# An antibody Fv against a strand and its neighbouring loops on a MarR-family protein

The most distinctive residue of this site is a lysine on a β-strand, where the heavy and light chains of the antibody meet. It belongs to a Lactobacillales protein annotated as a MarR-family transcriptional regulator and cinnamoyl ester hydrolase, of which the sequence here may be one domain.

Target: MDQECGVSKVMDIFGGKWKLKILWIICNHEGIRFNQLRREVNGITNVMLTRSLELLMEHNLVIRKDFQTIPPHVEYYLTKKGEDLVPFMQQLDLWGRENL

Starting Fv: VH: QVQLTESGPGLVAPSQSLSITCTVSGFSPTSSFDHWVRQPPGKGLEWLVVILDNGYTEYNSALKSRLSISKDNSKSQVFLKMNSLQTDDTAMYYCARDTGVAYWGQGTTLTVSS VL: DIELTQSPATLSVTPGDSVSLSCRASQSIRNLLHWYQQKSHESPRLLIKYASQLESGIPSRFSGSGSGTDFTLSINSVETEDFGMYFCQQDSKLTLTFGGGTKLEIK

Predicted complex (target, then binder):
Amino acid sequence: MDQECGVSKVMDIFGGKWKLKILWIICNHEGIRFNQLRREVNGITNVMLTRSLELLMEHNLVIRKDFQTIPPHVEYYLTKKGEDLVPFMQQLDLWGRENL
Amino acid sequence: QVQLTESGPGLVAPSQSLSITCTVSGFSPTSSFDHWVRQPPGKGLEWLVVILDNGYTEYNSALKSRLSISKDNSKSQVFLKMNSLQTDDTAMYYCARDTGVAYWGQGTTLTVSS
Amino acid sequence: DIELTQSPATLSVTPGDSVSLSCRASQSIRNLLHWYQQKSHESPRLLIKYASQLESGIPSRFSGSGSGTDFTLSINSVETEDFGMYFCQQDSKLTLTFGGGTKLEIK
Repeated sequence: MDQECGVSKVMDIFGGKWKLKILWIICNHEGIRFNQLRREVNGITNVMLTRSLELLMEHNLVIRKDFQTIPPHVEYYLTKKGEDLVPFMQQLDLWGRENL
Repeated sequence: QVQLTESGPGLVAPSQSLSITCTVSGFSPTSSFDHWVRQPPGKGLEWLVVILDNGYTEYNSALKSRLSISKDNSKSQVFLKMNSLQTDDTAMYYCARDTGVAYWGQGTTLTVSS
Repeated sequence: DIELTQSPATLSVTPGDSVSLSCRASQSIRNLLHWYQQKSHESPRLLIKYASQLESGIPSRFSGSGSGTDFTLSINSVETEDFGMYFCQQDSKLTLTFGGGTKLEIK
């Protein structure tokens, strides 16, 4: 697949089971914490969630905000770049519910 | 004990460009977000832009076409540029470093006047 | 975008009075709300972080409460050095959002 193709570039990021679903859940629950996110992505392991979040952050779609408190408090948010995907995810959600 | 110091030109003519620098000292390496915020005389605070350590940026959408931000991590400096200045850009300009709670510089005054 | 609405815009009091300042967010920001004091020609000074945590070096007459959308800064027995502007600021996303401020002035 041609590396200049936009769909190919999207697949390089989202070519797995979990990352698009994680992004969708963060969109609907900004500020979500790791354990709640893991519970909402049914079936994901801690290892897979960690790796998925790292890739999403590497591509600047998600940020991890550490509030540097005691006890530790860390939250996940969409960037503006990640928010640009929301309309597409909404259309995928609608299509999936109607056709699958 | 993070300390932030802004430096800039003070007085600029309309239609010219602003360049201001924030120098950060006393900082230990941690993940941080660096912001520029302005305050017109007698008015509230207006957020302008943020830059992350990896260079990712987000801008106030009303001002995005006139702003650019960059940083040099090796020198602990953050740079703001603003084009096409008008008299209503007159304000105190602050940099702030957000490591969970924002720490502010003392600000630098910009006056836009002929 | 999240909006922060502060009220009242101006609060005129005599030293010794106790006062409360309000900040309301347009959507839940949980406890990620900070309070600043700003005196004339000075940069903002952090008073309260995370809705209720008093910053080191700030007098105990200052306190904060609230969560979600409704937040209150309280000053018990206002002193002459307390007059000035008070801003709330939210810190629940990458951008910073500020309230319009409450001016605390001598009656």

All structures and outcomes here are computed predictions, with no experimental check. Numbering runs sequentially along each chain, without an antibody scheme. Binder residues are marked heavy or light, and all others are the target's.

That lysine, K65, starts out packed against heavy F33 and in salt bridges with heavy D98 and light D91. On one flank, heavy CDR-H2 meets N60 and the stretch from T79 to K81. Elsewhere, light R30 pairs with E75, light K93 pairs with E30 and E83, and light L32 and light Y50 pack on F67. Each trial edits the parent sequence, meaning the best design so far, and is judged against it.

## K65 and the K80 backbone

Trial 1 is light D91G, and the predicted binding verdict is much worse. The aspartate has a salt bridge and a backbone hydrogen bond to K65, whereas with glycine the Fv has no reliable pose. Losing the charge may matter, though glycine could also loosen CDR-L3.

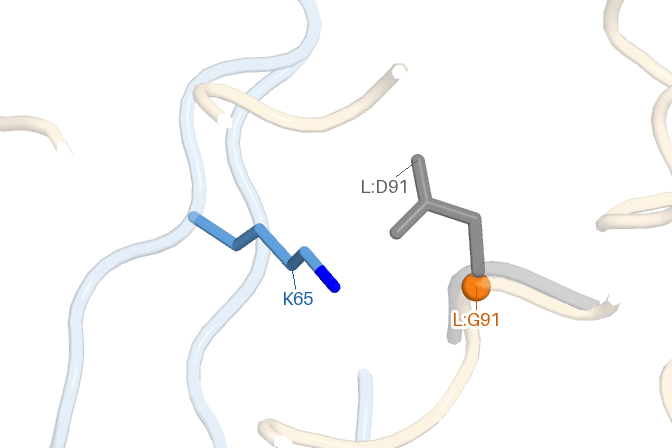
Light D91G beside K65, with the old side chain gray, the new one orange and target residues blue. Here and below, any dashes link polar atoms that lie close in one sampled model; the text goes by what most predictions agree on, which may be fewer bonds.

If the binder takes on heavy E58D in trial 2, its predicted engagement is severely impaired. The glutamate packs on K80 and hydrogen-bonds to its backbone, while the variant cannot be placed with confidence. Aspartate keeps the charge but is one methylene shorter, so reach is the likely problem.

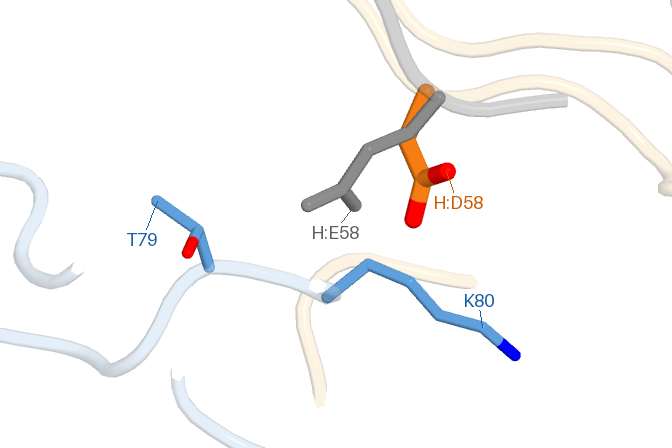
Heavy E58D with target T79 and K80.

## The CDR3 loops and the strand from I63

In trial 3, heavy T99S + light S92G appears to improve predicted binding, and the pair enters the parent sequence. Heavy 99 gives up a backbone hydrogen bond to Q68 and now only brushes D66 and Q68. Light 92 moves its backbone hydrogen bond from Y77 to K65, perhaps helped by glycine's conformational freedom.

Light K93 gains packing on E30 but loses its backbone bond to K65, and light D91 loses both its bonds to that lysine. The light D91 salt bridge is evidently dispensable in this arrangement. Neither edit can be credited separately.

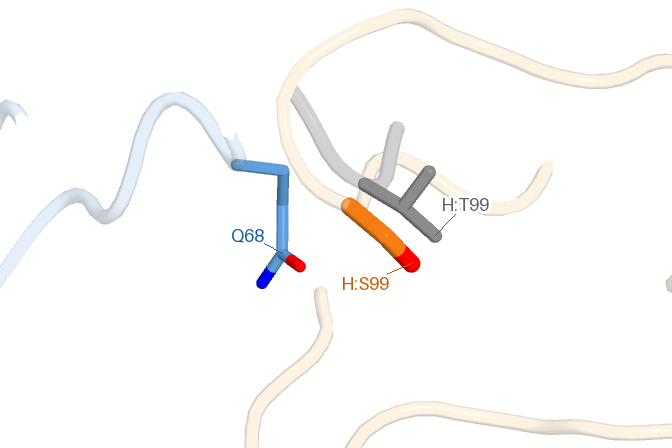
Heavy T99S with target Q68.

For heavy F33W + heavy L52F, trial 4, the modelled verdict is weaker binding. Both positions go from glancing contact to real packing, the tryptophan on K65 and the phenylalanine on I63. Heavy S31 also gains a backbone bond to Q68, and light L94 packs on Y77. However, light G92 loses its bond to K65, light Y50 comes off F67 and light K93 comes off Y77. The added bulk may be paid for on the light-chain side.

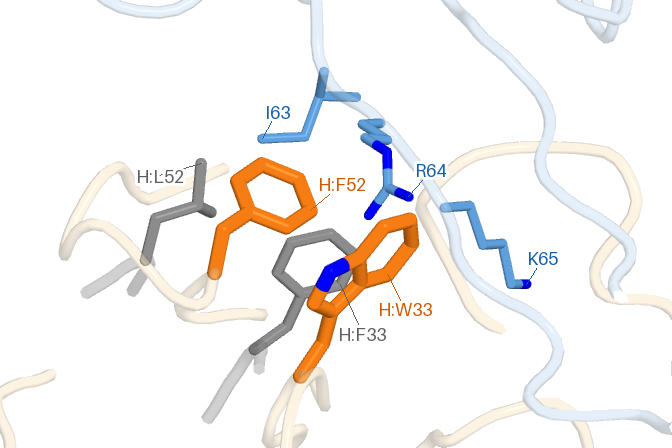
Heavy F33W + heavy L52F with target I63, R64 and K65.

With heavy S99N + light D91W in trial 5, engagement is expected to fall sharply. The old residues only graze the target, heavy S99 at D66 and Q68 and light D91 at K65, yet no convincing pose remains. An indole may be too large for the space by K65, although the asparagine could share the blame.

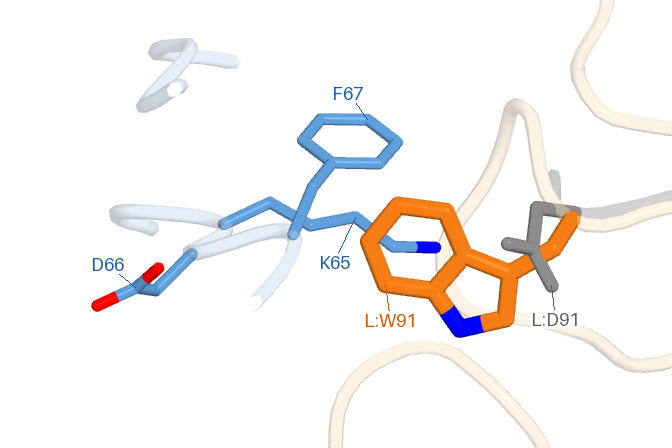
Light D91W laid onto the parent's pose, with target K65, D66 and F67.

## The loop at F67 and Q68

Trial 6, heavy S99K + light L32Q, appears to impair computed binding. The lysine finds no stable partner where serine brushed D66 and Q68. The glutamine gives up leucine's packing on F67 and only skims E30, as might follow from putting a polar amide against a phenyl ring.

The whole pose moves, bringing heavy S31 onto F67, heavy F33 onto Y77 and heavy Y56 onto I63. In exchange, heavy N54 and heavy Y56 let go of N60, and the tyrosine loses its bond to the K81 backbone.

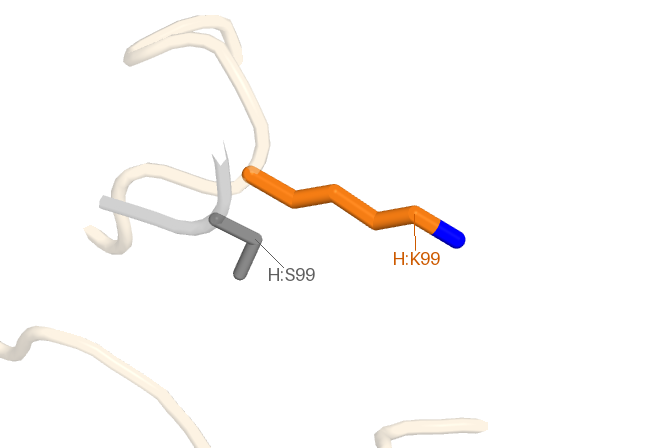
Heavy S99K, with the old binder laid onto the new pose and no target residue near enough to draw.

The predicted verdict on trial 7, heavy P29L + heavy G100A, is much poorer binding, with no dependable pose. The proline just reaches Q68, and the glycine lies lightly against D66, F67 and Q68. Such faint contacts do not explain the result, but both residues have unusual backbone preferences and may set the shapes of their loops.

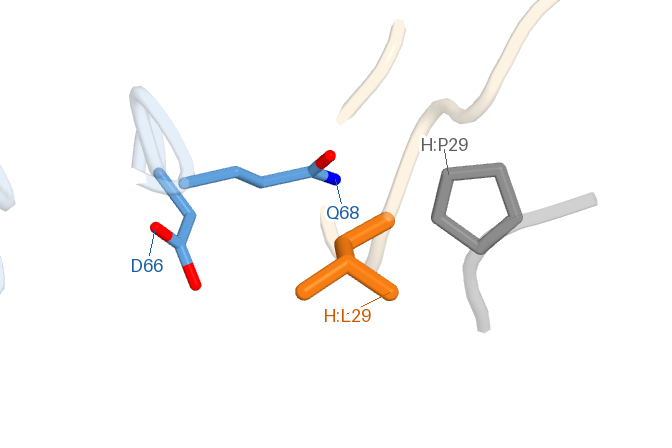
Heavy P29L with target D66 and Q68.

If the binder carries heavy G100V + light D91S, as in trial 8, modelled engagement is badly impaired. Valine puts a branched side chain where glycine skirts D66 to Q68, and serine removes the charge beside K65. The complex no longer settles, and either edit could be responsible.

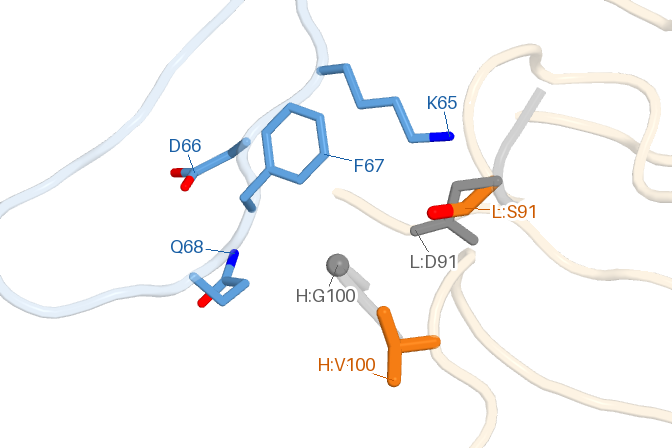
Heavy G100V + light D91S laid onto the parent's pose, with target K65, D66, F67 and Q68.

## The flanks at K80 and E75

Heavy E58R + light G92L, trial 9, appears to weaken predicted binding greatly. The parent's bonds from heavy E58 to the K80 backbone and from light G92 to K65 give way to an uncertain pose. Arginine brings a positive charge toward K80 and K81 and cannot accept the hydrogen bond, while leucine may restrict the CDR-L3 backbone.

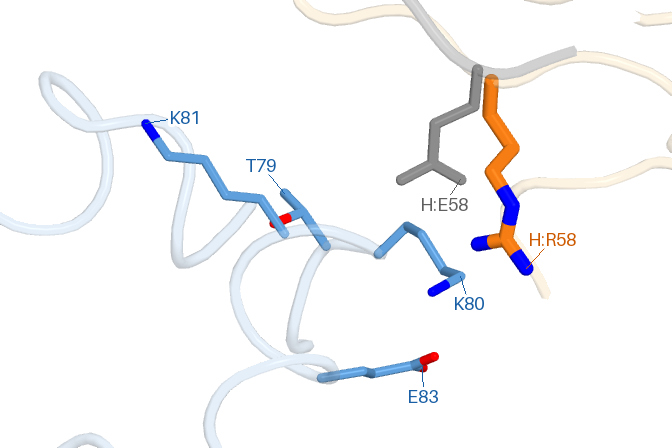
Heavy E58R laid onto the parent's pose, with target T79, K80, K81 and E83.

Trial 10 pairs heavy F33V + light R30Q, and the computed verdict is far worse binding. The arginine forms a salt bridge with E75 and a hydrogen bond to Y77, and neutral glutamine cannot replace that charge pair. Valine also removes the ring that brushes I63 and R64. No trustworthy pose survives to separate the effects.

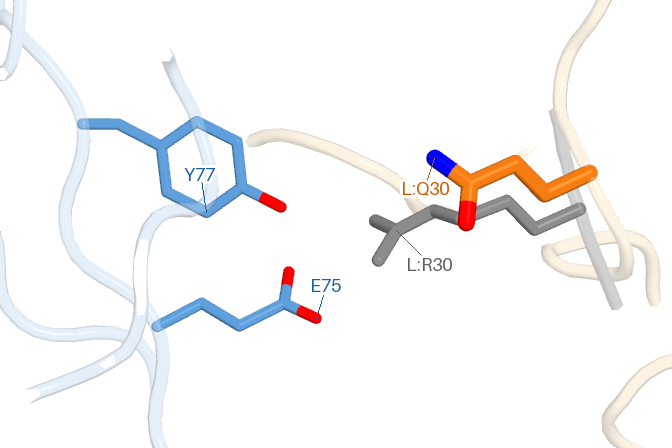
Light R30Q laid onto the parent's pose, with target E75 and Y77.

## The surface from N60 to K81, and the central strand

Given heavy Y56T + light G92L in trial 11, engagement is predicted to drop steeply, leaving the Fv without a clear placement. The tyrosine packs on N60, T79 and K81 and hydrogen-bonds to the K81 backbone, a span threonine is probably too short to cover. The leucine again replaces the glycine bonded to K65, so the cause is ambiguous.

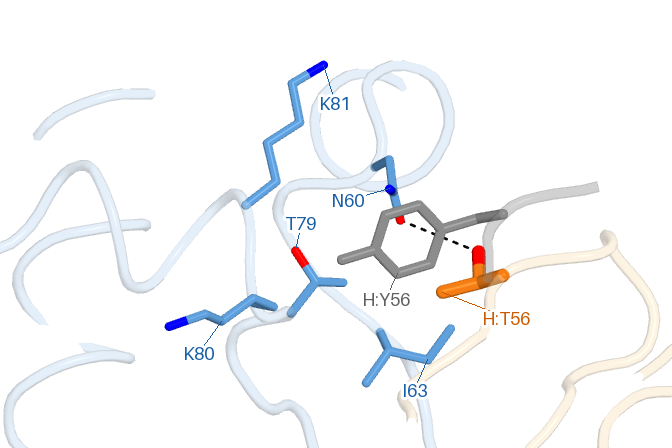
Heavy Y56T with target N60, I63, T79, K80 and K81.

In trial 12, heavy L52I + heavy Y56K appears to damage modelled binding heavily, and the pose is again unresolved. The isoleucine is a modest change at a position that only grazes I63. The lysine seems the likelier culprit, since it trades a flat ring for a flexible cation beside K80 and K81.

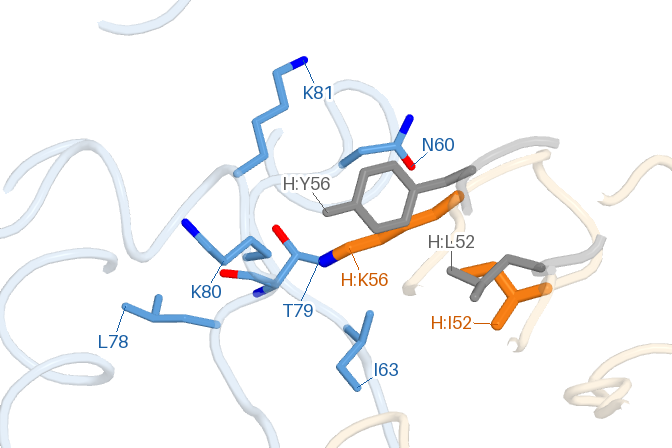
Heavy Y56K + heavy L52I laid onto the parent's pose, with target N60, I63, L78, T79, K80 and K81.

For trial 13, heavy F33W + light R30S, the expected verdict is much weaker binding. Tryptophan enlarges the ring near I63 and R64, while serine has neither the charge nor the length for arginine's bonds to E75 and Y77. As in trial 10, losing light R30 coincides with losing a credible pose, though again heavy 33 changes too.

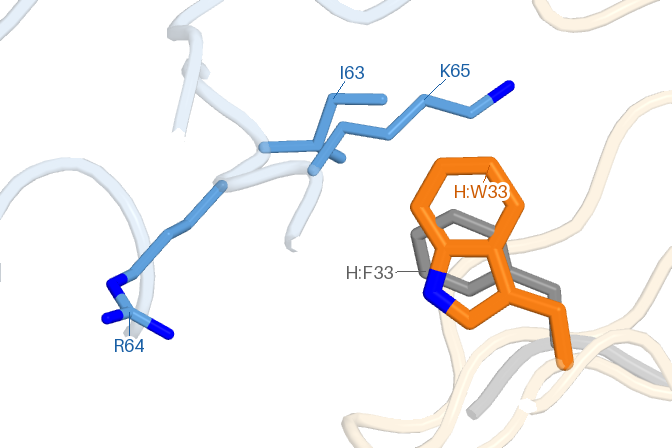
Heavy F33W laid onto the parent's pose, with target I63, R64 and K65.

If the binder takes on heavy Y56W + light K93L in trial 14, predicted engagement suffers greatly and no firm pose emerges. Light K93 packs on E30 and Y77 and forms salt bridges with E30 and E83, so leucine would leave those acids without their partner. Tryptophan keeps an aromatic face at heavy 56 but lacks the hydroxyl that presumably bonds to K81.

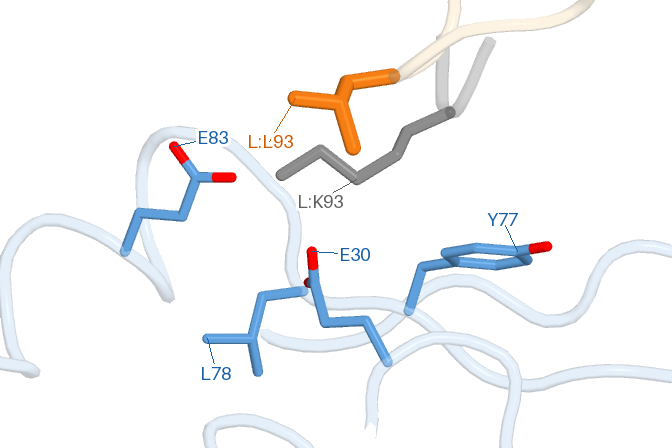
Light K93L laid onto the parent's pose, with target E30, Y77, L78 and E83.

Trial 15, heavy F33W + heavy T57A, appears to strengthen computed binding, and both edits join the parent sequence. The tryptophan keeps phenylalanine's faint contact with I63 and R64 and extends it to K65. Heavy 57 has no lasting target contact before or after. These small differences hardly explain the gain, and neither edit is isolated, but the tryptophan is clearly acceptable when heavy L52 and light R30 remain.

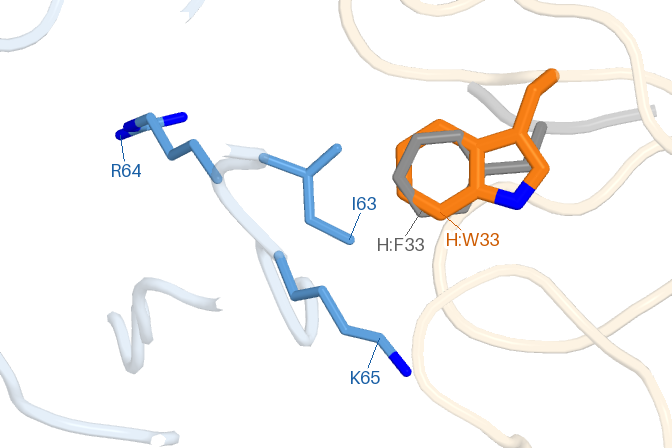
Heavy F33W with target I63, R64 and K65.

The modelled verdict for heavy Y56R + light D91F, trial 16, is far poorer binding, with no secure pose. Arginine replaces the ring lying across N60, T79 and K81 with a charge that nearby lysines could repel. Phenylalanine puts hydrophobic bulk where the aspartate just touches K65.

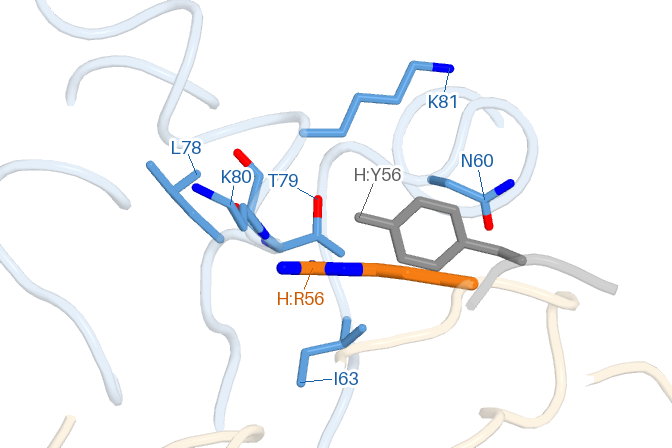
Heavy Y56R laid onto the parent's pose, with target N60, I63, L78, T79, K80 and K81.

With heavy Y56L alone in trial 17, engagement is expected to be severely impaired. The tyrosine's packing and its bond to the K81 backbone are replaced by no well-defined pose. This edit isolates the position and suggests that hydrophobicity is not enough. A need for both ring and hydroxyl would fit every replacement tried here.

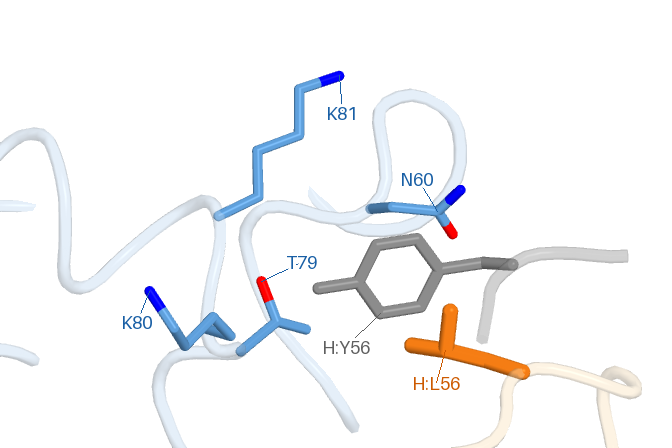
Heavy Y56L with target N60, T79, K80 and K81.

In trial 18, heavy D98Q appears to improve predicted binding and is kept. The aspartate, paired with K65 in the starting design, has no consistent contact in this parent sequence, while glutamine just reaches that lysine. Heavy W33 now packs on K65, and light Y50 on T69. Replacing an unpaired charge with a longer, neutral amide may let these neighbours settle closer.

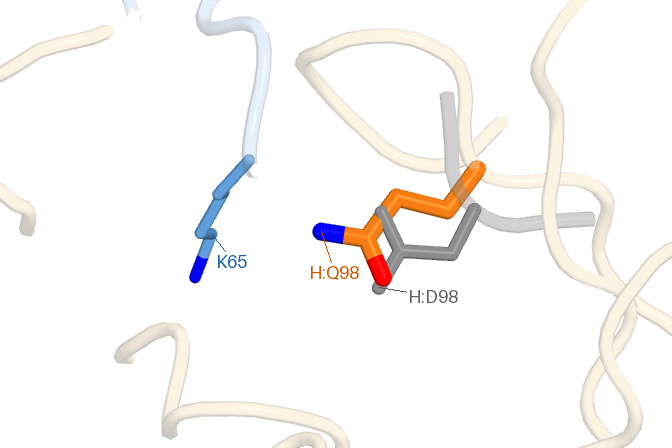
Heavy D98Q with target K65.

## What the target wants

The best design carries heavy F33W + heavy T57A + heavy D98Q + heavy T99S + light S92G. Its interface is modelled with confidence, and it is predicted to bind far better than the start.

Final Fv: VH: QVQLTESGPGLVAPSQSLSITCTVSGFSPTSSWDHWVRQPPGKGLEWLVVILDNGYAEYNSALKSRLSISKDNSKSQVFLKMNSLQTDDTAMYYCARQSGVAYWGQGTTLTVSS VL: DIELTQSPATLSVTPGDSVSLSCRASQSIRNLLHWYQQKSHESPRLLIKYASQLESGIPSRFSGSGSGTDFTLSINSVETEDFGMYFCQQDGKLTLTFGGGTKLEIK

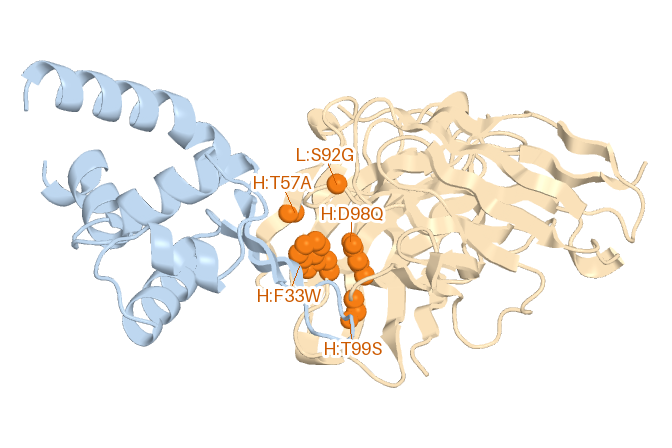
The whole final complex, with the target pale blue, the binder pale orange and side chains that differ from the start as orange spheres.

At the centre, the predictions favor packing and backbone hydrogen bonding over the original salt bridges to K65. Heavy W33 lies on I63 and K65, light L94 also covers I63, and light G92 bonds to K65 through its backbone, with neutral heavy Q98 nearby.

On the flanks they favor keeping specific chemistry. Single edits support tyrosine at heavy 56 and full-length glutamate at heavy 58, which bond to the K81 and K80 backbones while heavy N54 bonds to N60. Paired edits suggest keeping the long cations, light R30 for E75 and light K93 for E30 and E83, both of which also contact Y77. F67 is served by hydrophobic light L32 and by light Y50, which packs on it and bonds to its backbone.

The predictions argue against positive charge facing K80 and K81, and against larger side chains at light G92 or heavy G100, although that evidence comes from paired edits. They also disfavor replacing light D91, since every variant lacking it fares far worse, even once its contact with K65 has become faint.